# Designing a nanobody against ZapA

The chosen site on ZapA, a bacterial cell division protein, posed a problem of mixed chemistry. Its helices and a short loop presented aromatic rings among acidic and basic side chains, so a binder had to cover oily surface while accommodating charges of both signs. All structures and binding effects described here were predicted by computation, and none is an experimental finding.

Target sequence: MKSIKIKIYNREYNIKTDADEEYIHSLASFLEQRLKENTSQVIDLNIPYPLLLAVFKIADDFFRTKTELEEFKKRAEDRSKQLVQILDDALKNGDSRSAAPSEVSKPARQPGDQQEELFK

Starting nanobody: QVQLQESGGGLVQPGGSLRLSCAASGSTLRGRLVGWYRQVPGKERELVATISFNGTTYFADSARGRFTISRGNAKNTVYLQMNNLKPEDTAVYYCWSKRPTPRGEPTWGQGTQVTVSS

Co-folded model of the target and the binder:
Amino acid sequence: MKSIKIKIYNREYNIKTDADEEYIHSLASFLEQRLKENTSQVIDLNIPYPLLLAVFKIADDFFRTKTELEEFKKRAEDRSKQLVQILDDALKNGDSRSAAPSEVSKPARQPGDQQEELFK
Amino acid sequence: QVQLQESGGGLVQPGGSLRLSCAASGSTLRGRLVGWYRQVPGKERELVATISFNGTTYFADSARGRFTISRGNAKNTVYLQMNNLKPEDTAVYYCWSKRPTPRGEPTWGQGTQVTVSS
């Protein structure tokens, strides 16, 4: 167990943990960003330690899920490239012009079609 | 696995600026915690800055207000913009990347020398 000092707004907290320093600071920065999204001014906020730890656990669960999603996306992209290579190989024997685009990364729909509201 | 290559280091006068780049290959930086450590010979590495997958940043007190960190458009490059450099910023700067988990060995770059002298 080591003590890592973090700052959220103008308050310092000592976190006893065996987690890596850079990870703890990333959690603290994530929390501070979320707090700033809900106010435009610096506030004197004293976070009870149990609440701070609970929020860190929630953020940790979120980071883990996001990482798994990104790794899944990478595997899907790699598989798509593999399929394109198989198709290119299959076409080389019967097609005098086979310069099909190897990049099949564009989504079928535009990203702007999705609007999710924080509150309904 | 992921391989990291730093660039942009060099010699600069006090008050000057440098932009360090960290290019990833072999895998994606998406979803990973990425950042910079620096090391002065004979001392332990010092955390300088981090950037998370959602763009949230952290800076050590020594860097806050003078440095910024960002991801490139392709999201496989991370930049450290260093402004108003001071002699105490002289160090080897290491890019690193890891899963955003409580514990885990980072992947390290080779390091790039930054020297600030008058």
């Amino acid at each position: 167990m080591k003590s890592i000092k973090i700052k959220i707004y103008n308050r310092e907290y000592n976190i006893k943990t065996d987690a890596d320093e850079e990870y703890i600071h990333s959690l603290a920065s994530f929390l501070e960003q979320r707090l700033k999204e809900n106010t435009s001014q610096v506030i004197d906020l004293n976070i009870p330690y149990p609440l701070l730890l609970a929020v860190f656990k929630i953020a940790d669960d979120f980071f883990r899920t996001k990482t798994e999603l990104e790794e899944f996306k990478k595997r899907a992209e790699d598989r798509s490239k593999q399929l394109v290579q198989i198709l290119d190989d299959a076409l080389k024997n019967g097609d005098s012009r086979s310069a099909a685009p190897s990049e099949v990364s564009k989504p079928a729909r535009q990203p702007g079609d999705q609007q999710e509201e924080l509150f309904k | 696995q992921v391989q990291l290559q730093e660039s942009g280091g060099g010699l600069v006068q006090p008050g000057g600026s440098l932009r360090l780049s960290c290019a990833a290959s072999g895998s994606t930086l998406r979803g990973r915690l990425v950042g910079w450590y620096r090391q002065v010979p004979g001392k332990e590495r010092e955390l300088v800055a981090t950037i998370s997958f959602n763009g949230t940043t952290y800076f050590a007190d020594s860097a806050r207000g003078r440095f910024t960190i960002s991801r490139g458009n392709a999201k496989n490059t991370v930049y450290l913009q260093m402004n108003n450099l001071k002699p105490e910023d002289t160090a080897v700067y290491y890019c690193w990347s890891k899963r955003p988990t409580p514990r885990g060995e980072p992947t390290w770059g080779q390091g790039t020398q930054v020297t600030v002298s008058s």

Residues are numbered sequentially along each chain, without an antibody numbering scheme. Each trial made substitutions in the parent sequence, the best nanobody up to that point. Substituted residues always belong to the binder, and the partners they touch belong to the target.

## Trial 1: Thr56→Ile, Pro100→Val, Gly104→Ala

In CDR2, Thr56 touched target Ser29 and hydrogen-bonded to Gln33. In CDR3, Pro100 lay against Phe63 and Thr67, and the Gly104 backbone bonded to Asp20. This variant's predicted binding was weaker than that of the parent sequence, which was retained.

Ile56 added contact with Phe30 but could not keep the hydrogen bond, Val100 traded Thr67 for Tyr23, and Ala104 preserved its backbone bond. Binder Arg103 also lost its salt bridge to target Asp18. Lost polar contacts may have mattered, but no single substitution could be blamed.

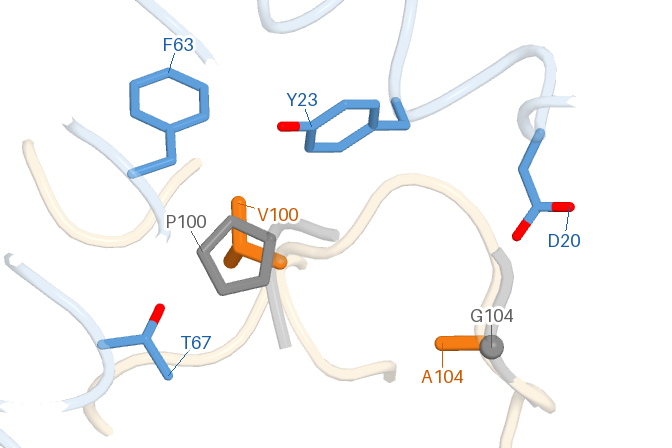
Pro100→Val and Gly104→Ala near target Asp20, Tyr23, Phe63 and Thr67, with old side chains gray, new ones orange and target residues blue. In every panel, a dashed line is a polar contact in that particular model; a bond that most other predictions lack is treated as absent in the text.

## Trial 2: Thr56→Leu, Pro102→Arg, Arg103→Tyr

Thr56 again started at target Ser29 and Gln33. In CDR3, Pro102 touched Tyr23 and Asp60 and made a backbone hydrogen bond with Asp20, while Arg103 paired with Asp18. Placed in the parent sequence, these substitutions left predicted binding about where it was and were not kept.

Leu56 gave up its hydrogen bond and reached Phe30, and Tyr103 hydrogen-bonded to Asp18. Arg102 kept the backbone bond and paired with Asp60, but approached the positive Lys57 and Arg64. Gains and losses plausibly cancelled.

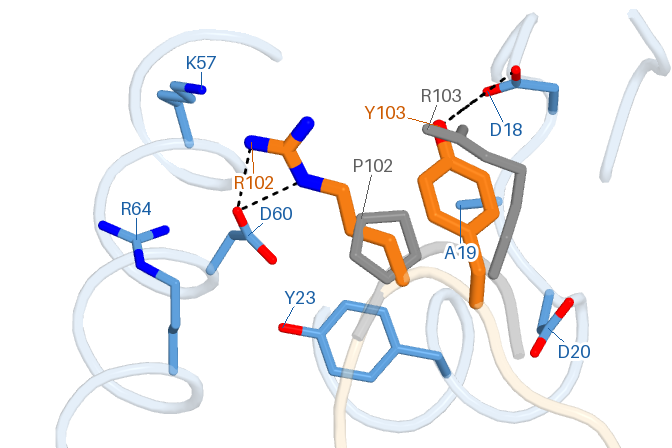
Pro102→Arg and Arg103→Tyr with target Asp18, Asp20, Tyr23, Lys57, Asp60 and Arg64.

## Trial 3: Tyr58→Leu

Tyr58 of CDR2 rested on target His25. With leucine there, predicted affinity fell sharply, and the substitution was dropped.

Leu58 found no stable partner, and binder Leu33 and Leu47 lost contacts along the same target helix. The broad aromatic ring probably braced this side of the interface in a way the shorter leucine could not.

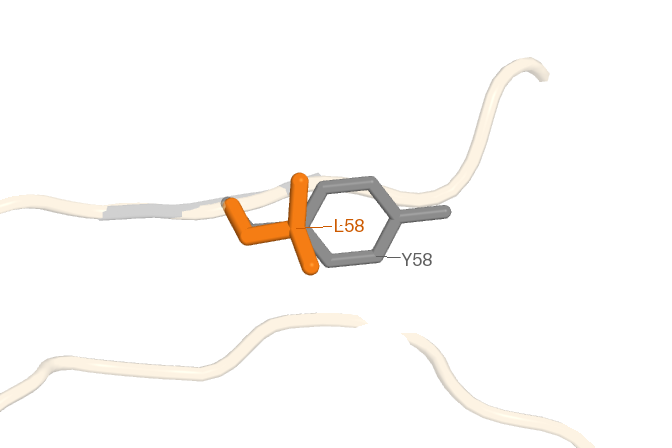
Tyr58→Leu, with the old binder laid onto the new pose and no target residue close enough to draw.

## Trial 4: Tyr58→Leu, Pro100→Leu

These substitutions replaced the ring on target His25 and the proline on Phe63 and Thr67. The variant's modelled binding was far weaker than that of the parent sequence, and it was discarded.

Its placement on the target was too uncertain to interpret. Since Leu58 alone had been damaging, the effect of Leu100 remained unknown.

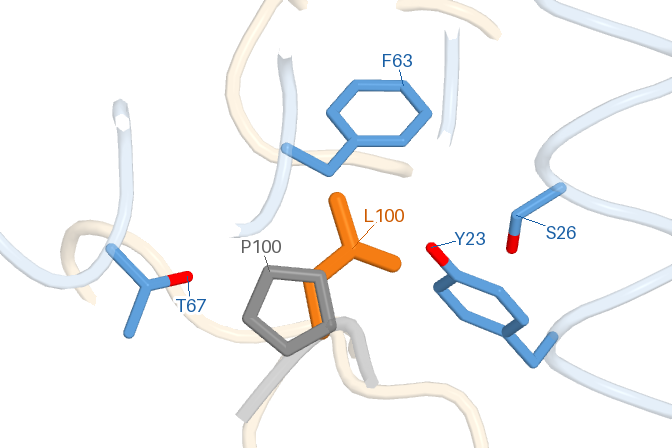
Pro100→Leu with target Tyr23, Ser26, Phe63 and Thr67.

## Trial 5: Thr28→Ile, Thr56→Ala, Arg103→Lys

Thr28 of CDR1 touched target Lys74, Thr56 bonded to Gln33, and Arg103 paired with Asp18. Together, the substitutions left computed binding essentially unchanged, so the parent sequence stood.

Ile28 had no consistent contact. Ala56 and Lys103 stayed beside their partners without the hydrogen bond or salt bridge, suggesting that those interactions contributed little.

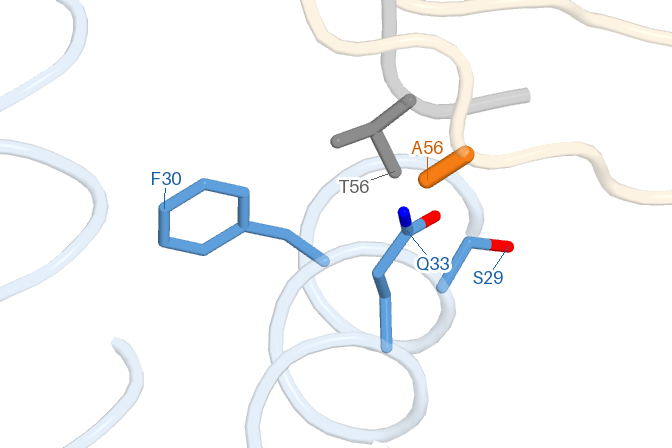
Thr56→Ala with target Ser29, Phe30 and Gln33.

## Trial 6: Leu33→Phe, Asn54→Thr

Leu33, in CDR1, sat against target Glu22 and Ser26, and Asn54, in CDR2, against Phe30. With both replaced, expected affinity fell, and neither substitution was kept.

Phe33 left Glu22 and reached Tyr23 and Phe63, while Thr54 only grazed Phe30 and Phe62. The bulkier ring may have disturbed the fit, although the two effects were not separated.

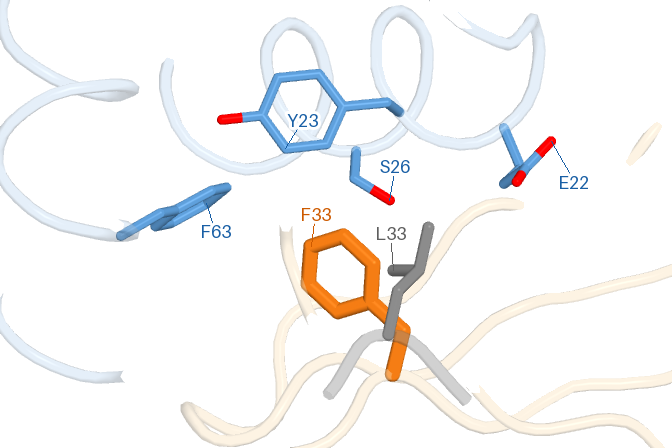
Leu33→Phe with target Glu22, Tyr23, Ser26 and Phe63.

## Trial 7: Thr28→Asp

Thr28 offered only a neutral side chain to target Lys74. The aspartate variant's predicted binding was stronger, and it became the parent sequence.

Asp28 formed a salt bridge and a backbone hydrogen bond with Lys74. Binder Arg30 also settled against that lysine, giving up its salt bridge to target Glu70. Charge complementarity likely supplied what threonine and isoleucine could not.

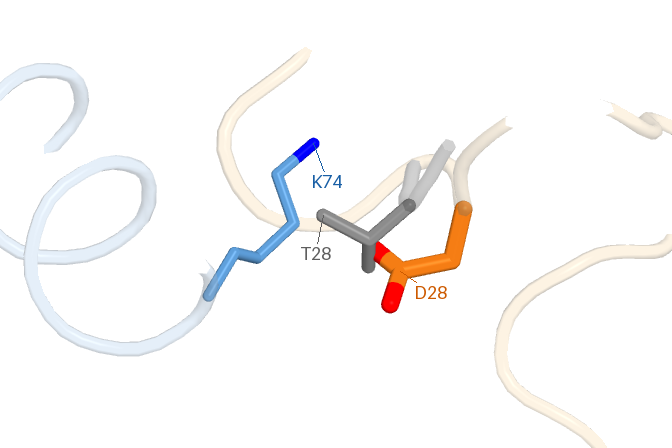
Thr28→Asp with target Lys74.

## Trial 8: Pro100→His, Gly104→Ala, Pro106→Lys

Pro100 now touched target Tyr23, Phe63 and Thr67, the Gly104 backbone bonded to Asp20, and Pro106 of CDR3 brushed Glu22. In the parent sequence, these substitutions left modelled binding level and were not adopted.

His100 stayed on both rings and hydrogen-bonded to Ser26, Ala104 kept its bond, and Lys106 paired with Glu22. However, binder framework residues Tyr37 and Leu47 lost contacts with target Glu22 and Glu21, respectively, perhaps offsetting the gains.

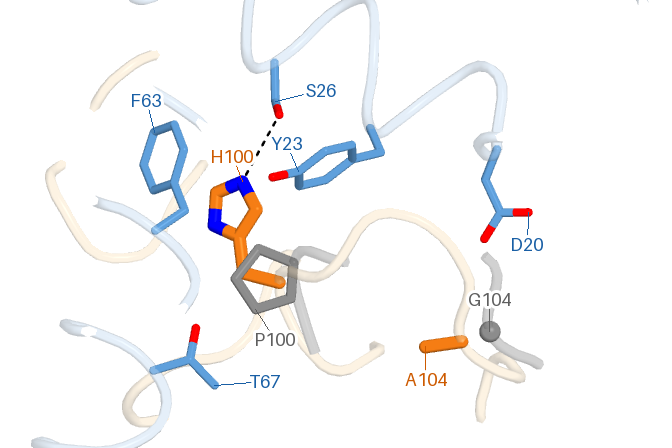
Pro100→His and Gly104→Ala with target Asp20, Tyr23, Ser26, Phe63 and Thr67.

## Trial 9: Pro100→His, Pro106→Lys

The same prolines, beside target Tyr23, Phe63, Thr67 and Glu22, were replaced without altering Gly104. Predicted affinity held steady, and the parent sequence stayed.

The Ser26 bond and Glu22 salt bridge reappeared, while binder Phe53 and Arg99 slipped off target Phe62 and Thr67, respectively. Glycine versus alanine at 104 apparently mattered little.

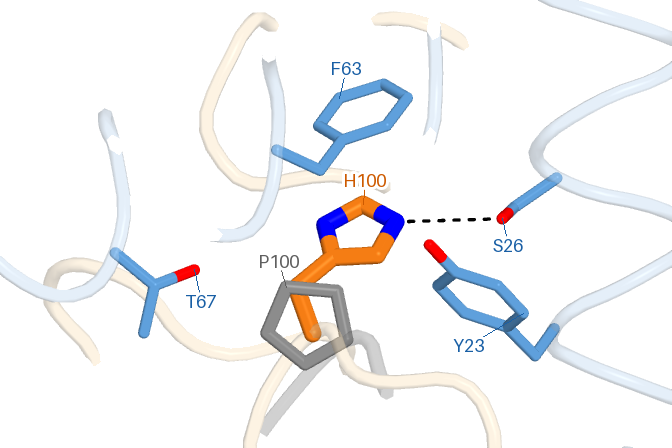
Pro100→His with target Tyr23, Ser26, Phe63 and Thr67.

## Trial 10: Asn54→Asp

Asn54 had started against target Phe30. The aspartate variant's computed binding was on par with that of the parent sequence, so it was not kept.

Asp54 exchanged the ring contact for a salt bridge with Arg34. Acids pay to shed water on binding, which may have consumed the benefit.

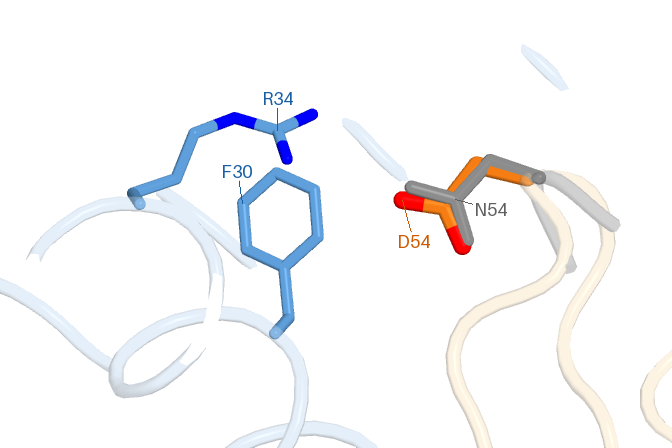
Asn54→Asp with target Phe30 and Arg34.

## Trial 11: Arg30→Gly

Arg30 of CDR1 lay along target Glu70 and Lys74 and paired with Glu77. Glycine shifted predicted binding unfavorably and was rejected.

Gly30 scarcely reached Glu70, and binder Asp28 lost its backbone bond to target Lys74. Arginine probably both supplied a useful charge and steadied the loop.

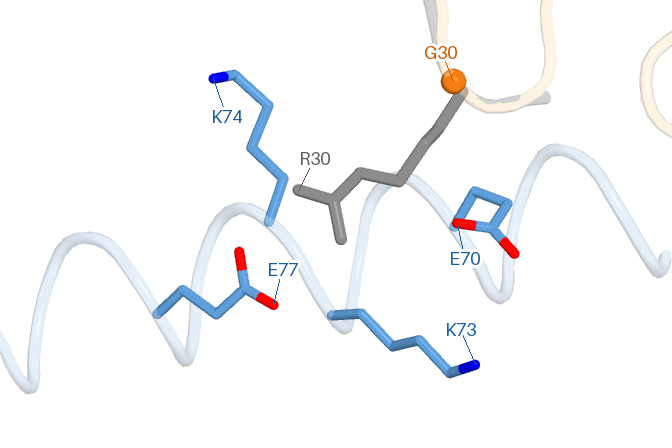
Arg30→Gly with target Glu70, Lys73, Lys74 and Glu77.

## Trial 12: Ser52→Ile, Pro100→His

Ser52 of CDR2 had no regular partner, whereas Pro100 touched target Tyr23, Phe63 and Thr67. With both substitutions, expected affinity rose, and the variant became the parent sequence.

Ile52 reached Phe30 and Phe63, and His100 again bonded to Ser26. Earlier His100 variants had been neutral, so covering aromatic surface with isoleucine was a plausible source of the gain, though Ile52 was never tested alone.

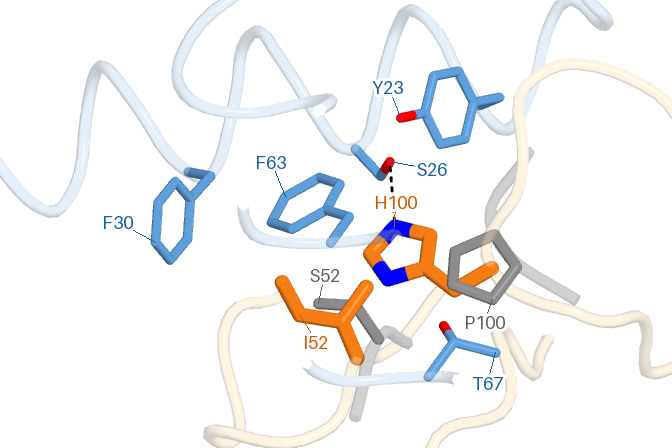
Ser52→Ile and Pro100→His with target Tyr23, Ser26, Phe30, Phe63 and Thr67.

## Trial 13: Phe53→Asp, Thr101→Leu, Pro106→Lys

Phe53 of CDR2 lay against target Phe62, Phe63 and Lys66. In CDR3, Thr101 grazed Tyr23, and Pro106 now lacked a partner. This variant's modelled binding was stronger than that of the parent sequence, and all three substitutions were carried forward.

Asp53 gave up the aromatic contacts and paired with Lys66, despite the nearby negative Glu70. Leu101 lay on Arg64 and Thr67, and Lys106 paired with Glu22. Matched charges and added packing probably outweighed the lost ring, but individual contributions were unresolved.

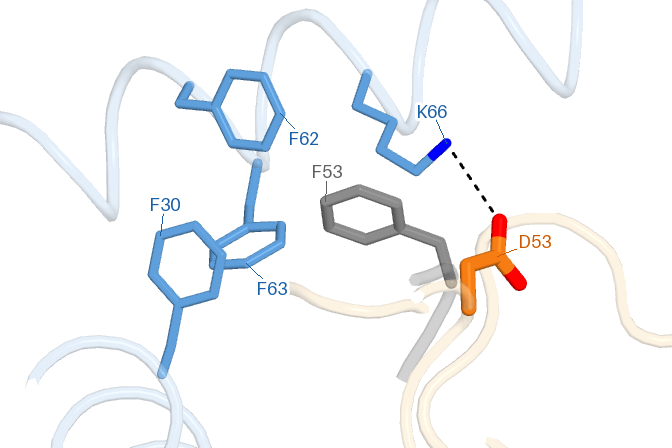
Phe53→Asp with target Phe30, Phe62, Phe63 and Lys66.

## Trial 14: His100→Leu

His100 touched target Tyr23 and Phe63 and bonded to Ser26. Leucine shifted predicted binding sharply for the worse and was not kept.

Leu100 retained both ring contacts and gained a backbone bond to Thr67, but lost the Ser26 bond. Binder Leu33, Leu47 and Asp53 also lost packing. Because proline had managed without the Ser26 bond, leucine's branched shape may have been part of the problem.

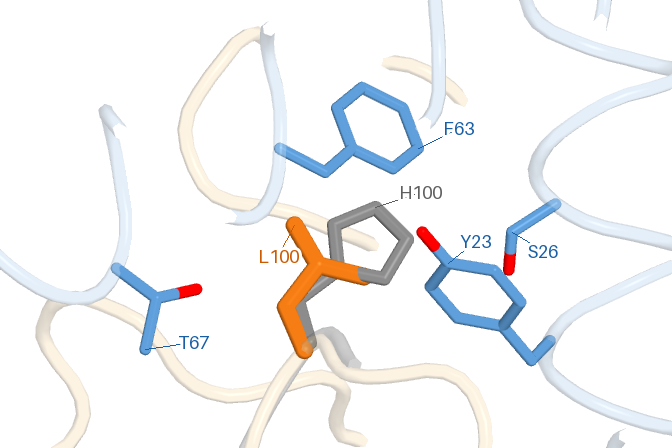
His100→Leu with target Tyr23, Ser26, Phe63 and Thr67.

## Trial 15: Arg99→Val

Arg99 of CDR3 formed a salt bridge with target Glu71. With valine there, computed affinity fell, and arginine stayed.

Val99 only brushed Thr67, and binder Lys98 lost its pairing with target Glu22. Reaching Glu71 seemed to require a long, positive side chain.

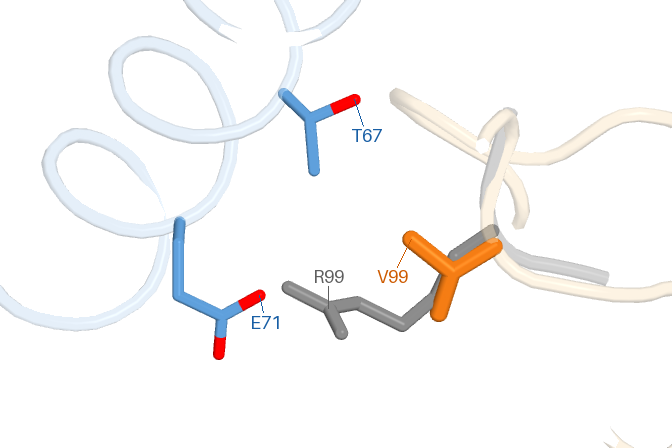
Arg99→Val with target Thr67 and Glu71.

## Trial 16: Pro102→Ile

Pro102 touched target Tyr23 and bonded backbone to backbone with Asp20. The isoleucine variant's predicted binding was far weaker than that of the parent sequence, which was retained.

No reliable placement emerged, so contacts could not explain the loss. Arginine had been tolerated here in trial 2, hinting that isoleucine's branching next to the backbone suited the loop poorly.

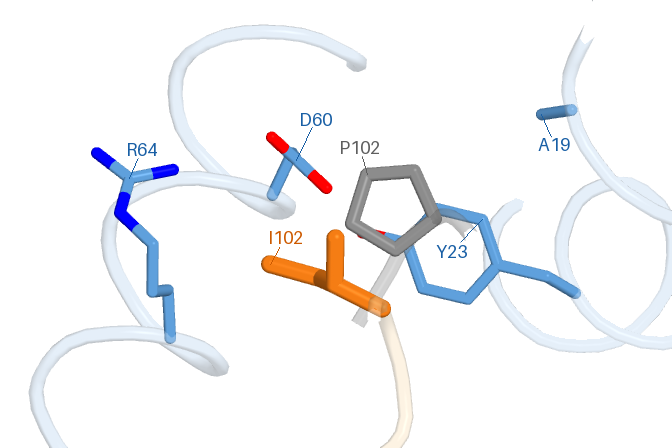
Pro102→Ile with target Ala19, Tyr23, Asp60 and Arg64.

## The resulting design

The best design came from trial 13 and carried Thr28→Asp, Ser52→Ile, Phe53→Asp, Pro100→His, Thr101→Leu and Pro106→Lys. Its interface was confidently modelled, and its predicted binding was far stronger than that of the starting nanobody.

Final sequence: QVQLQESGGGLVQPGGSLRLSCAASGSDLRGRLVGWYRQVPGKERELVATIIDNGTTYFADSARGRFTISRGNAKNTVYLQMNNLKPEDTAVYYCWSKRHLPRGEKTWGQGTQVTVSS

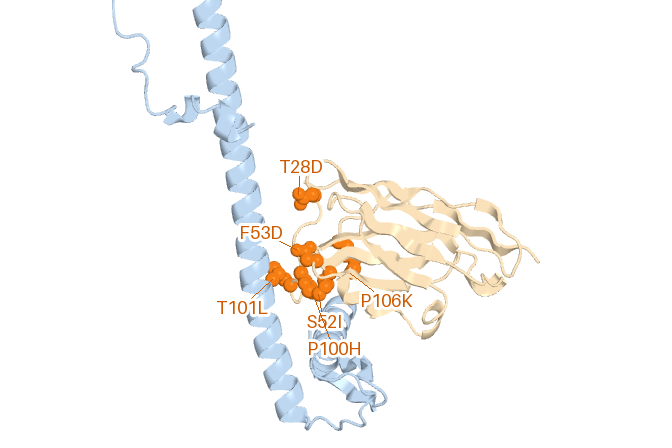
The whole final complex, with the target pale blue, the binder pale orange and side chains that differ from the start as orange spheres.

## What this target wants from a binder

The predictions favored charges matched to their local partners: binder Asp28 for target Lys74, and long basic side chains at binder 30 and 99 for target Glu77 and Glu71. Binder Asp53 near target Lys66, and Lys98 and Lys106 near target Glu22, fitted this pattern, though none was tested alone. A new salt bridge did not guarantee a gain, as binder Asp54 showed.

On the less polar surfaces, the models favored binder Tyr58 on target His25 and a compact ring at binder 100, with histidine in the best design, against target Tyr23 and Phe63. Nonpolar Ile52 and Leu101 accompanied improvements, while the backbones of binder 102 and 104 held target Asp20. Binder positions 56 and 103 appeared more forgiving.

The predictions argued against removing the arginine at binder 30 or 99, and most strongly against leucine at 58 or 100 and isoleucine at 102.